# Side-chain swaps in an antibody against a CRM domain-containing protein

The target is a CRM domain-containing protein from Betaproteobacteria: MTRVLSPALRRDLKARAHGLEPVAWIGDSGLSDALIAEVERALAAHELIKVRAASLGREARETAMAEICERCAAQPVQRIGKVLVIYRKKPEPKKAGPR

The starting antibody Fv, with heavy (HC) and light (LC) chains each numbered sequentially: VH: DVQLQESGPSLVKPSQTLSLTCSVTGDSITRSAWSWIRKFPGNRLEYMGYVYASGSIYYNPSLKSRISITRDTSKNQYYLDLNSVTTEDTATYYCANNSYGYWGQGTLVTVSA VL: DIVLTQSPATLSVTPGNSVSLSCRASQSVRDRLHWYQQKSHESPRLLIKFADELQSGIPSRFSGSGSGTDFTLSINSVETEDFGMYFCQQNYSEPYTFGGGTKLEIK

Structure prediction before any mutation:
Amino acid sequence: MTRVLSPALRRDLKARAHGLEPVAWIGDSGLSDALIAEVERALAAHELIKVRAASLGREARETAMAEICERCAAQPVQRIGKVLVIYRKKPEPKKAGPR
Amino acid sequence: DVQLQESGPSLVKPSQTLSLTCSVTGDSITRSAWSWIRKFPGNRLEYMGYVYASGSIYYNPSLKSRISITRDTSKNQYYLDLNSVTTEDTATYYCANNSYGYWGQGTLVTVSA
Amino acid sequence: DIVLTQSPATLSVTPGNSVSLSCRASQSVRDRLHWYQQKSHESPRLLIKFADELQSGIPSRFSGSGSGTDFTLSINSVETEDFGMYFCQQNYSEPYTFGGGTKLEIK
């Protein structure tokens, strides 16, 4: 199951994504455990990332986006040709106890 | 209209392999993720594993090397093999779709000497 | 594994009254918490997805709320067909897990 972003949040994320460079590539091995681990690290570091899916056809790119978002607990933002834009907000910092 | 149906034996002896089939109609199993889930006596539910649209598979670590999930995309079916069963594996077994939350009717499998 | 703790274990209610069922996660699952109903001799039925999104075909007397670790399923004006088991389920972290369930029974 993958939740759809609100229109306002999605628009904001699209604008923020405009100048980003891809940080992960789907290769001939497809959605390998190694790729998923790489995407997971990138989401933890950047929240909003691009994944290049040039090796996949159009229908396969749609399915790949849904699978990545499910496996990484991320949300789809948009597909730009052969590039997948996905988002996962970092966890809120744990509240500090009384000082 | 997506439908799932489990099939296989209802009685399996200890140490044997439990083998089940899930037959899916109304959608292709290559478009989403599909699970095996079991309900023990006492209402505890457990995800056993799931096959993603890509064919990648996740196995619950609690089942480790005993479990195998496979699929046949031409038959639109996916399968469960659970090796070396014991009486603790007695449960109702379900196949389910992860994306839309549809479940099969379930099949009771009893492991008994 | 993420443990989902449901309370109460059993909830007795007279039809027409409203109830709330609790699910607490051992760590944050964000909004990736879903609610299922299972009546005797039936398969589980998805009621609420993503904490608060009503599944198509489910009566509007069901609603969900919460995020992170604390979640609530509410049933406004319980009907006789609502009695049965209720499970929360998370798909945030593998393995995906279920809560132990709440049995809703007639008072």

All structures and binding effects here are computed, and only experiments could confirm them.

## Step 1: HC Ser56→Tyr / HC Ser99→Pro / LC Tyr92→Phe

What happens when two serines become rings and a tyrosine loses its hydroxyl? Predicted binding is much weaker than for the starting design, our first reference. HC Ser56 only grazed the target's Leu31, Glu67 and Arg71, HC Ser99 grazed its Met1, and LC Tyr92 rested on its Ala73. The variant has no reliable pose, and no single swap can be blamed.

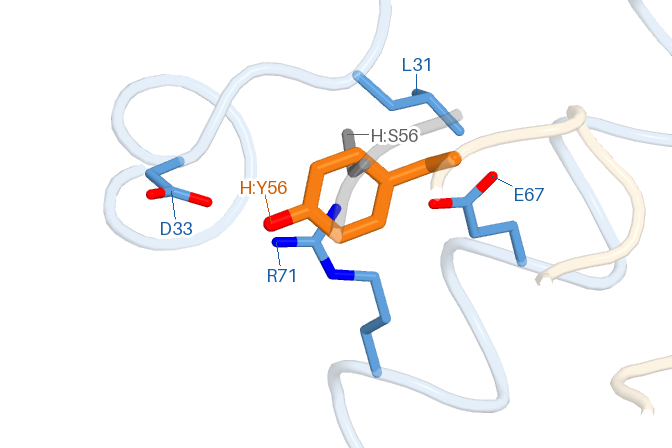
HC Ser56→Tyr near the target's Leu31, Glu67 and Arg71, with the old side chain gray, the new one orange and the target blue. These views use one predicted model apiece and draw its polar contacts as dashes; a bond that most other predictions lack is treated as absent in the text.

## Step 2: HC Ser54→Tyr

How does an aromatic ring fare at this CDR-H2 position? It comes out ahead in the prediction and becomes the reference. Serine touched the target's Leu31 and hydrogen-bonded to its Glu67. Tyrosine gives up the side-chain bond but keeps the backbone one, and spreads across the target's Leu31, Leu56, Ala60, Thr63, Ala64 and Glu67.

Covering this largely nonpolar patch probably explains the gain. HC Gly55 and Ser56 also pick up hydrogen bonds to Glu67, while the light chain loses some contact around the target's Ala73 and Ala74.

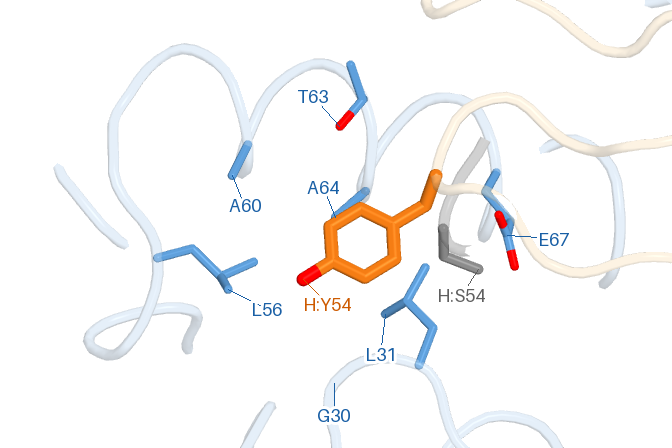
HC Ser54→Tyr with the target's Leu31, Leu56, Thr63, Ala64 and Glu67.

## Step 3: HC Ser56→Pro / HC Ser99→Ala / LC Asn91→Asp

What about removing two hydroxyls and adding a negative charge? The variant falls far behind in the prediction, with no dependable pose. Proline cannot reproduce HC Ser56's hydrogen bonds to the target's Glu67 and Arg71. HC Ser99 and LC Asn91 both lay near the target's Glu70, which might repel the new aspartate. Any of these could contribute.

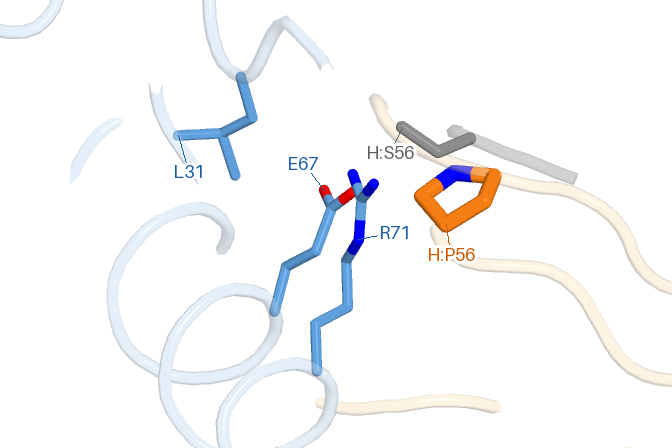
HC Ser56→Pro beside the target's Leu31, Glu67 and Arg71.

## Step 4: HC Tyr54→Lys

How does lysine compare, with the target's Glu67 nearby? Predicted binding is far weaker, and the complex cannot be placed with confidence. A salt bridge is conceivable, but tyrosine mostly covered leucines, alanines and a threonine. A slender, charged chain is probably a poor match for that surface.

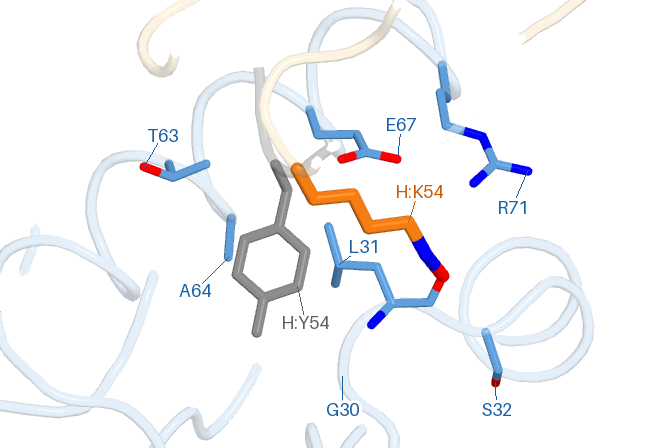
HC Tyr54→Lys with the target's Leu31, Thr63, Ala64 and Glu67.

## Step 5: LC Arg30→Gly / LC Arg32→Leu / LC Phe50→Met

What follows from replacing two arginines and a ring in the light chain? The design lands well behind in the prediction, without a settled pose. LC Arg30 bonded to the backbone of the target's Lys89 and touched its Pro91, though close to its like-charged Arg88. LC Arg32 bonded to the target's Met1 backbone and touched its Ala73. LC Phe50 lay against the target's Met1, Thr2 and Arg3. Several contacts are disturbed together, so their costs cannot be separated.

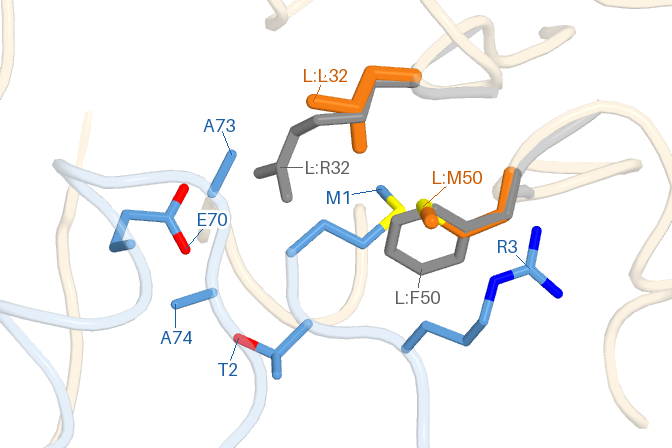
LC Phe50→Met / LC Arg32→Leu, overlaid on the reference pose, with the target's Met1, Thr2, Arg3 and Ala73.

## Step 6: LC Phe50→Asn

What does a small amide do at this CDR-L2 position? Predicted binding is much weaker, and no trustworthy pose emerges. Phenylalanine offered a broad, flat face to the target's first three residues. Asparagine is shorter and polar, and likely cannot support that stretch in the same way.

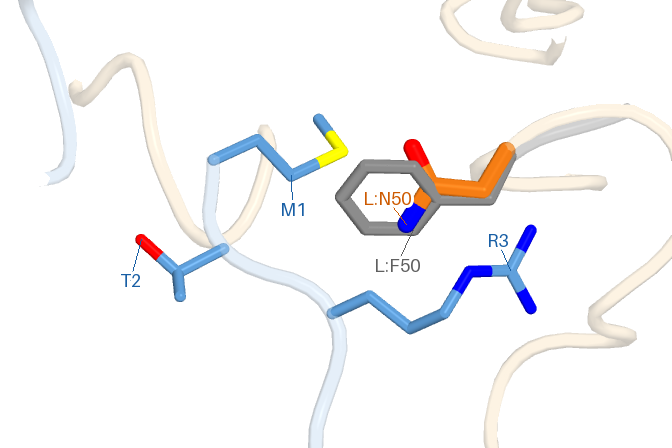
LC Phe50→Asn on the reference pose, beside the target's Met1, Thr2 and Arg3.

## Step 7: HC Ser56→Gly / HC Ser99→Ile / LC Phe50→Trp

How does a larger ring fare alongside two serine replacements? The prediction puts this combination far behind, with its pose unresolved. Glycine removes the HC Ser56 hydroxyl that bonded to the target's Glu67 and Arg71, and isoleucine adds bulk near its Thr2 and Glu70. Tryptophan might crowd the target's N-terminus, but it is not tested alone.

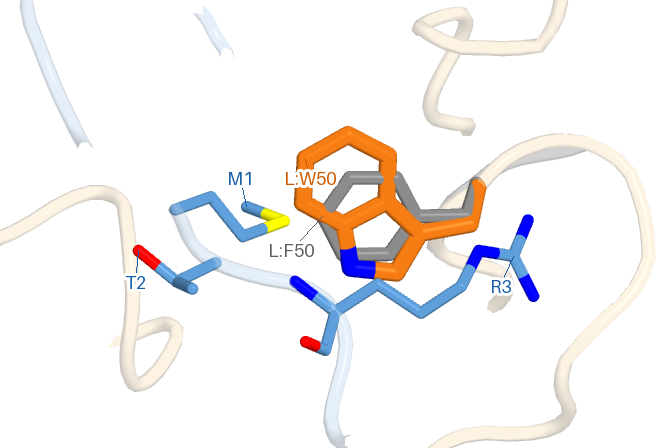
LC Phe50→Trp on the reference pose, with the target's Met1, Thr2 and Arg3.

## Step 8: HC Gly101→Gln / LC Arg30→Lys / LC Phe50→Ser

Suppose a glycine grows, a charge is conserved and the ring shrinks? Predicted binding is far weaker, with no credible pose. HC Gly101 just brushed the target's Met1, and lysine may not reproduce LC Arg30's bond to the target's Lys89 backbone. Losing the LC Phe50 ring could be enough, judging by step 6.

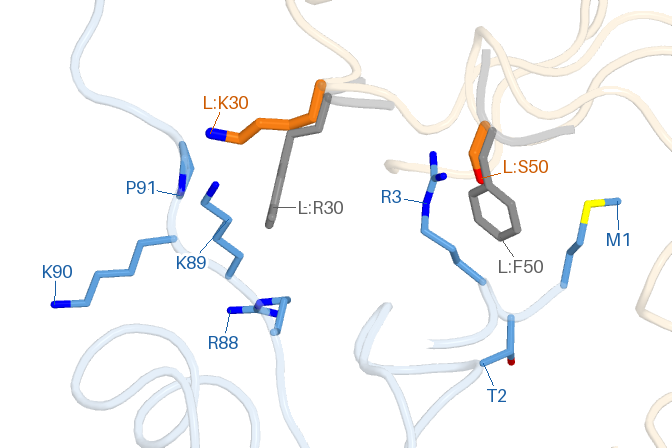
LC Phe50→Ser / LC Arg30→Lys on the reference pose, with the target's Met1 to Arg3 and Arg88 to Pro91.

## Step 9: LC Phe50→Asp

What about an acid next to the target's Arg3? It comes out far behind in the prediction and yields no firm pose. Opposite charges can attract, but aspartate, like asparagine, lacks the surface that lay against the target's Met1, Thr2 and Arg3. Packing appears to matter more here than charge.

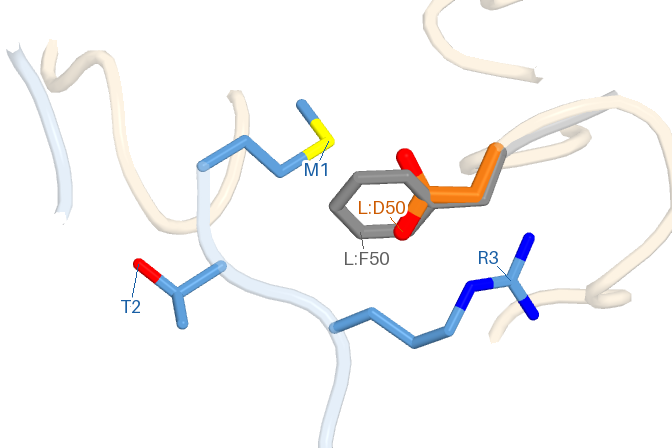
LC Phe50→Asp on the reference pose, next to the target's Met1, Thr2 and Arg3.

## Step 10: HC Ile29→Val

What does trimming one carbon from a CDR-H1 side chain do? Predicted binding is stronger, and this becomes the reference. Neither residue holds a steady contact with the target, so the effect is presumably indirect.

Elsewhere, the HC Ser99 backbone and LC Lys49 gain hydrogen bonds to the target's Thr2. HC Ser56 loses its bond to the target's Arg71, and LC Arg30 leaves its Pro91. A better-seated N-terminus may help, but the contacts do not show how valine brings it about.

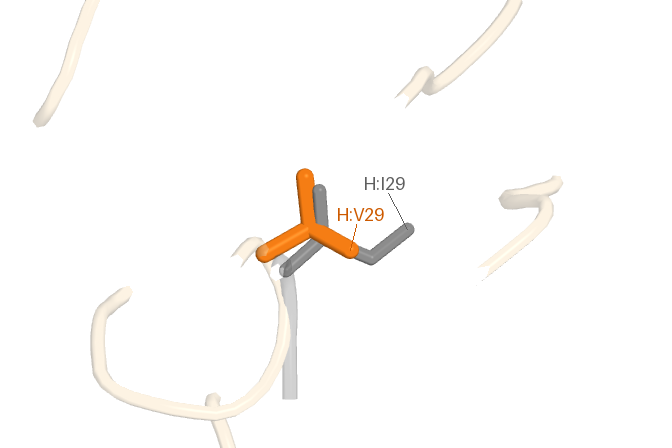
HC Ile29→Val, with no target residue near enough to draw.

## Step 11: HC Tyr54→Ser

With valine in place, what does restoring the original serine do? The design drops far behind in the prediction. Serine regains its side-chain bond to the target's Glu67, but its packing shrinks to the target's Leu31 alone. The pose shifts, and HC Ala33 and Ala53 lose hold of the target's Glu70 and Ala66. New bonds from LC Arg30 and Arg32 to the target backbone apparently do not compensate.

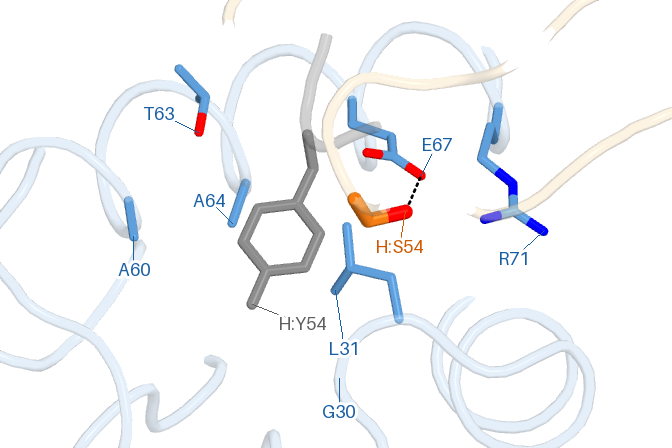
HC Tyr54→Ser with the target's Leu31, Ala60, Thr63, Ala64 and Glu67.

## Step 12: HC Arg31→Ser / HC Trp34→Arg / HC Ser56→Asn

How do two CDR-H1 swaps combine with an amide in CDR-H2? They come out ahead in the prediction, and all three enter the reference. HC position 31 only skims the target before and after, and HC position 34 makes no lasting contact.

HC Ser56 bonded only to the target's Glu67. Asparagine bonds to and packs against that glutamate, and also reaches the target's Leu31 backbone. HC Tyr54 adds contact with the target's Gly30, while LC Glu53 loses a salt bridge to its Arg3. The bridging amide is a plausible contributor, though the gain belongs to the trio.

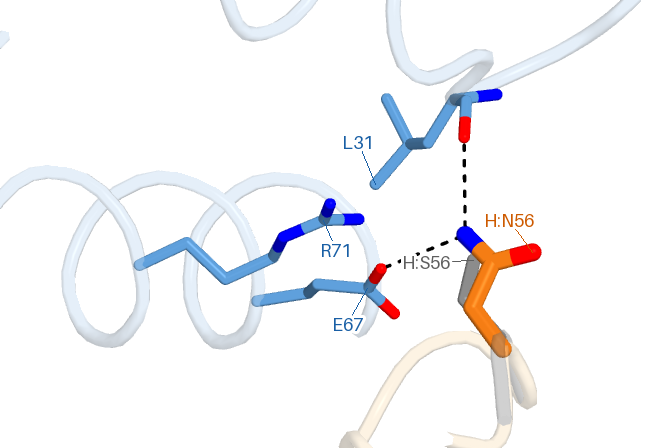
HC Ser56→Asn with the target's Leu31, Glu67 and Arg71.

## Step 13: HC Tyr54→Leu

How does a branched hydrophobe compare with the ring? Predicted binding is much weaker. Leucine touches the target's Leu31, Ala60, Thr63 and Ala64 and keeps the backbone bond to its Glu67, but no longer packs against Gly30, Leu56 or Glu67. HC Ala33 and Tyr52 also lose contact with the target's Glu70. Despite a few new contacts elsewhere, the result suggests that reach and shape matter as well as hydrophobicity.

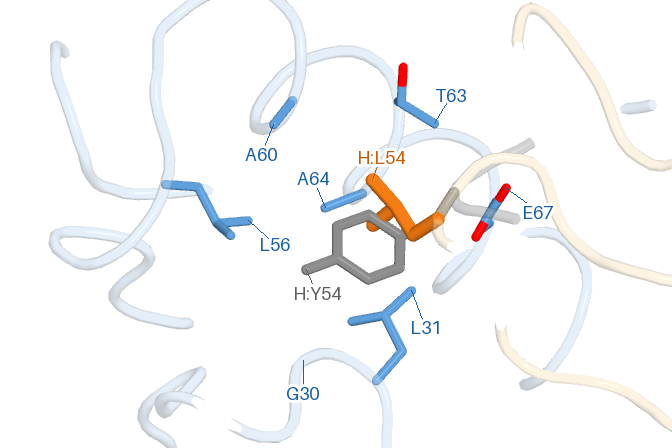
HC Tyr54→Leu with the target's Gly30, Leu31, Leu56, Ala60, Thr63 and Ala64.

## Step 14: LC Arg32→Val

What happens when this CDR-L1 arginine becomes short and nonpolar? Predicted binding is essentially unchanged, and the reference keeps arginine. Valine loses the hydrogen bond to the target's Arg71 backbone but still sits against its Ala73. That bond has changed partners between designs and seems to contribute little.

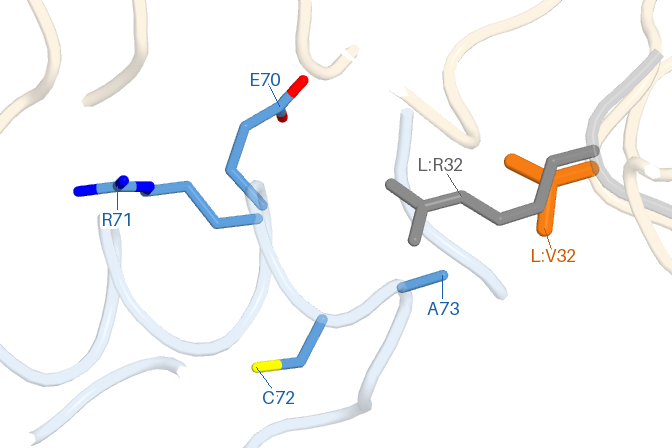
LC Arg32→Val beside the target's Glu70, Arg71, Cys72 and Ala73.

## Step 15: HC Asn56→Gln / HC Ser99→Pro / LC Glu53→Gln

What comes of two glutamines and a proline? The prediction leaves them far behind, with no convincing pose. The longer amide may not fit HC Asn56's bridge between the target's Leu31 and Glu67. HC Ser99 bonded to the target's Thr2 and Glu70, and proline has neither a backbone NH nor a hydroxyl to offer. LC Glu53 only brushed the target's Val4. The individual effects remain unknown.

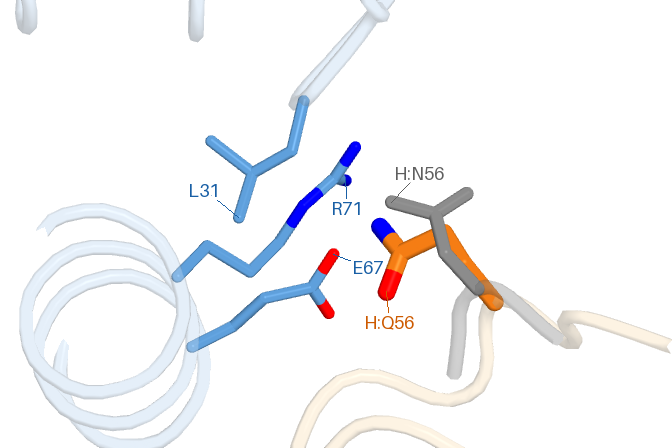
HC Asn56→Gln on the reference pose, with the target's Leu31, Glu67 and Arg71.

## Step 16: HC Tyr54→Met / HC Ser99→Tyr / HC Gly101→Trp

What if CDR-H2 loses a ring while CDR-H3 gains two? Predicted binding is far weaker, and the pose is uncertain. Methionine lacks HC Tyr54's flat face, while the new rings replace small residues beside the target's Met1 and Thr2. Lost packing, crowding or both could be responsible.

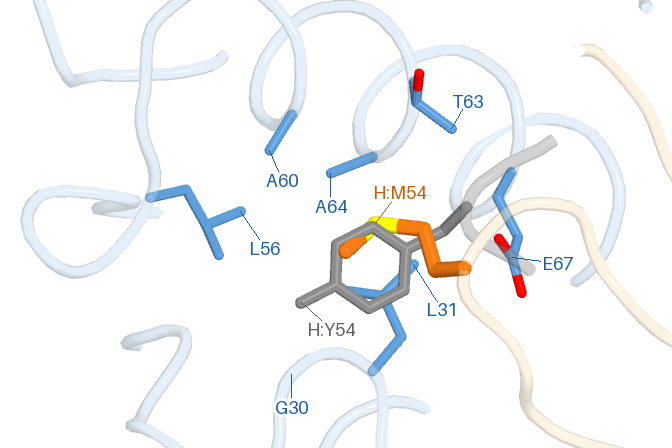
HC Tyr54→Met with the target's Leu31, Leu56, Thr63, Ala64 and Glu67.

## What this target wants from a binder

The best design comes from step 12 and is far ahead of the start in the prediction, with a confidently modelled interface. It carries HC Ile29→Val / Arg31→Ser / Trp34→Arg / Ser54→Tyr / Ser56→Asn and the original light chain.

Its sequence is: VH: DVQLQESGPSLVKPSQTLSLTCSVTGDSVTSSARSWIRKFPGNRLEYMGYVYAYGNIYYNPSLKSRISITRDTSKNQYYLDLNSVTTEDTATYYCANNSYGYWGQGTLVTVSA VL: DIVLTQSPATLSVTPGNSVSLSCRASQSVRDRLHWYQQKSHESPRLLIKFADELQSGIPSRFSGSGSGTDFTLSINSVETEDFGMYFCQQNYSEPYTFGGGTKLEIK

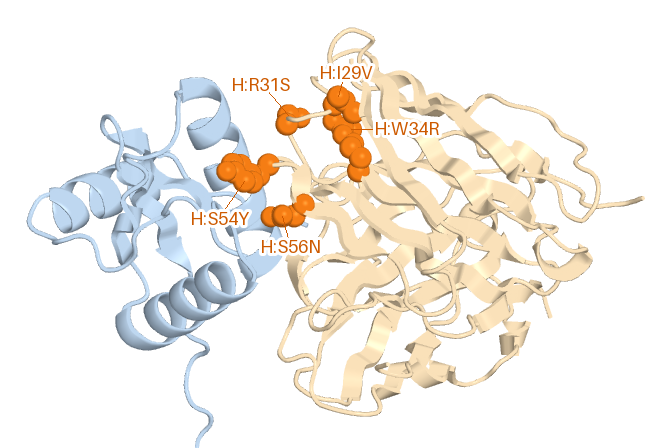
The final complex, with the target pale blue, the antibody pale orange and the changed side chains as orange spheres.

The predictions favor aromatic packing at two sites. At the first, HC Tyr54 spans the patch formed by the target's Gly30, Leu31, Leu56, Thr63 and Ala64. HC Tyr52 lies against the target's Glu67, Glu70 and Arg71, and HC Asn56 supplies a compact polar link between its Leu31 backbone and Glu67.

At the second, LC Phe50 supports the target's N-terminus, with LC His34, Leu46 and Lys49 around its Met1. HC Asn98 and Ser99 bond to that stretch of backbone, and LC Asp31 pairs with the target's Arg3.

The predictions argue against lysine, serine or leucine at HC position 54, and against asparagine or aspartate at LC position 50. They lean toward keeping HC Ser99 and Gly101, although these change only in combinations. LC position 32 accepts arginine or valine, and valine is favored over isoleucine at HC position 29 even without a steady target contact.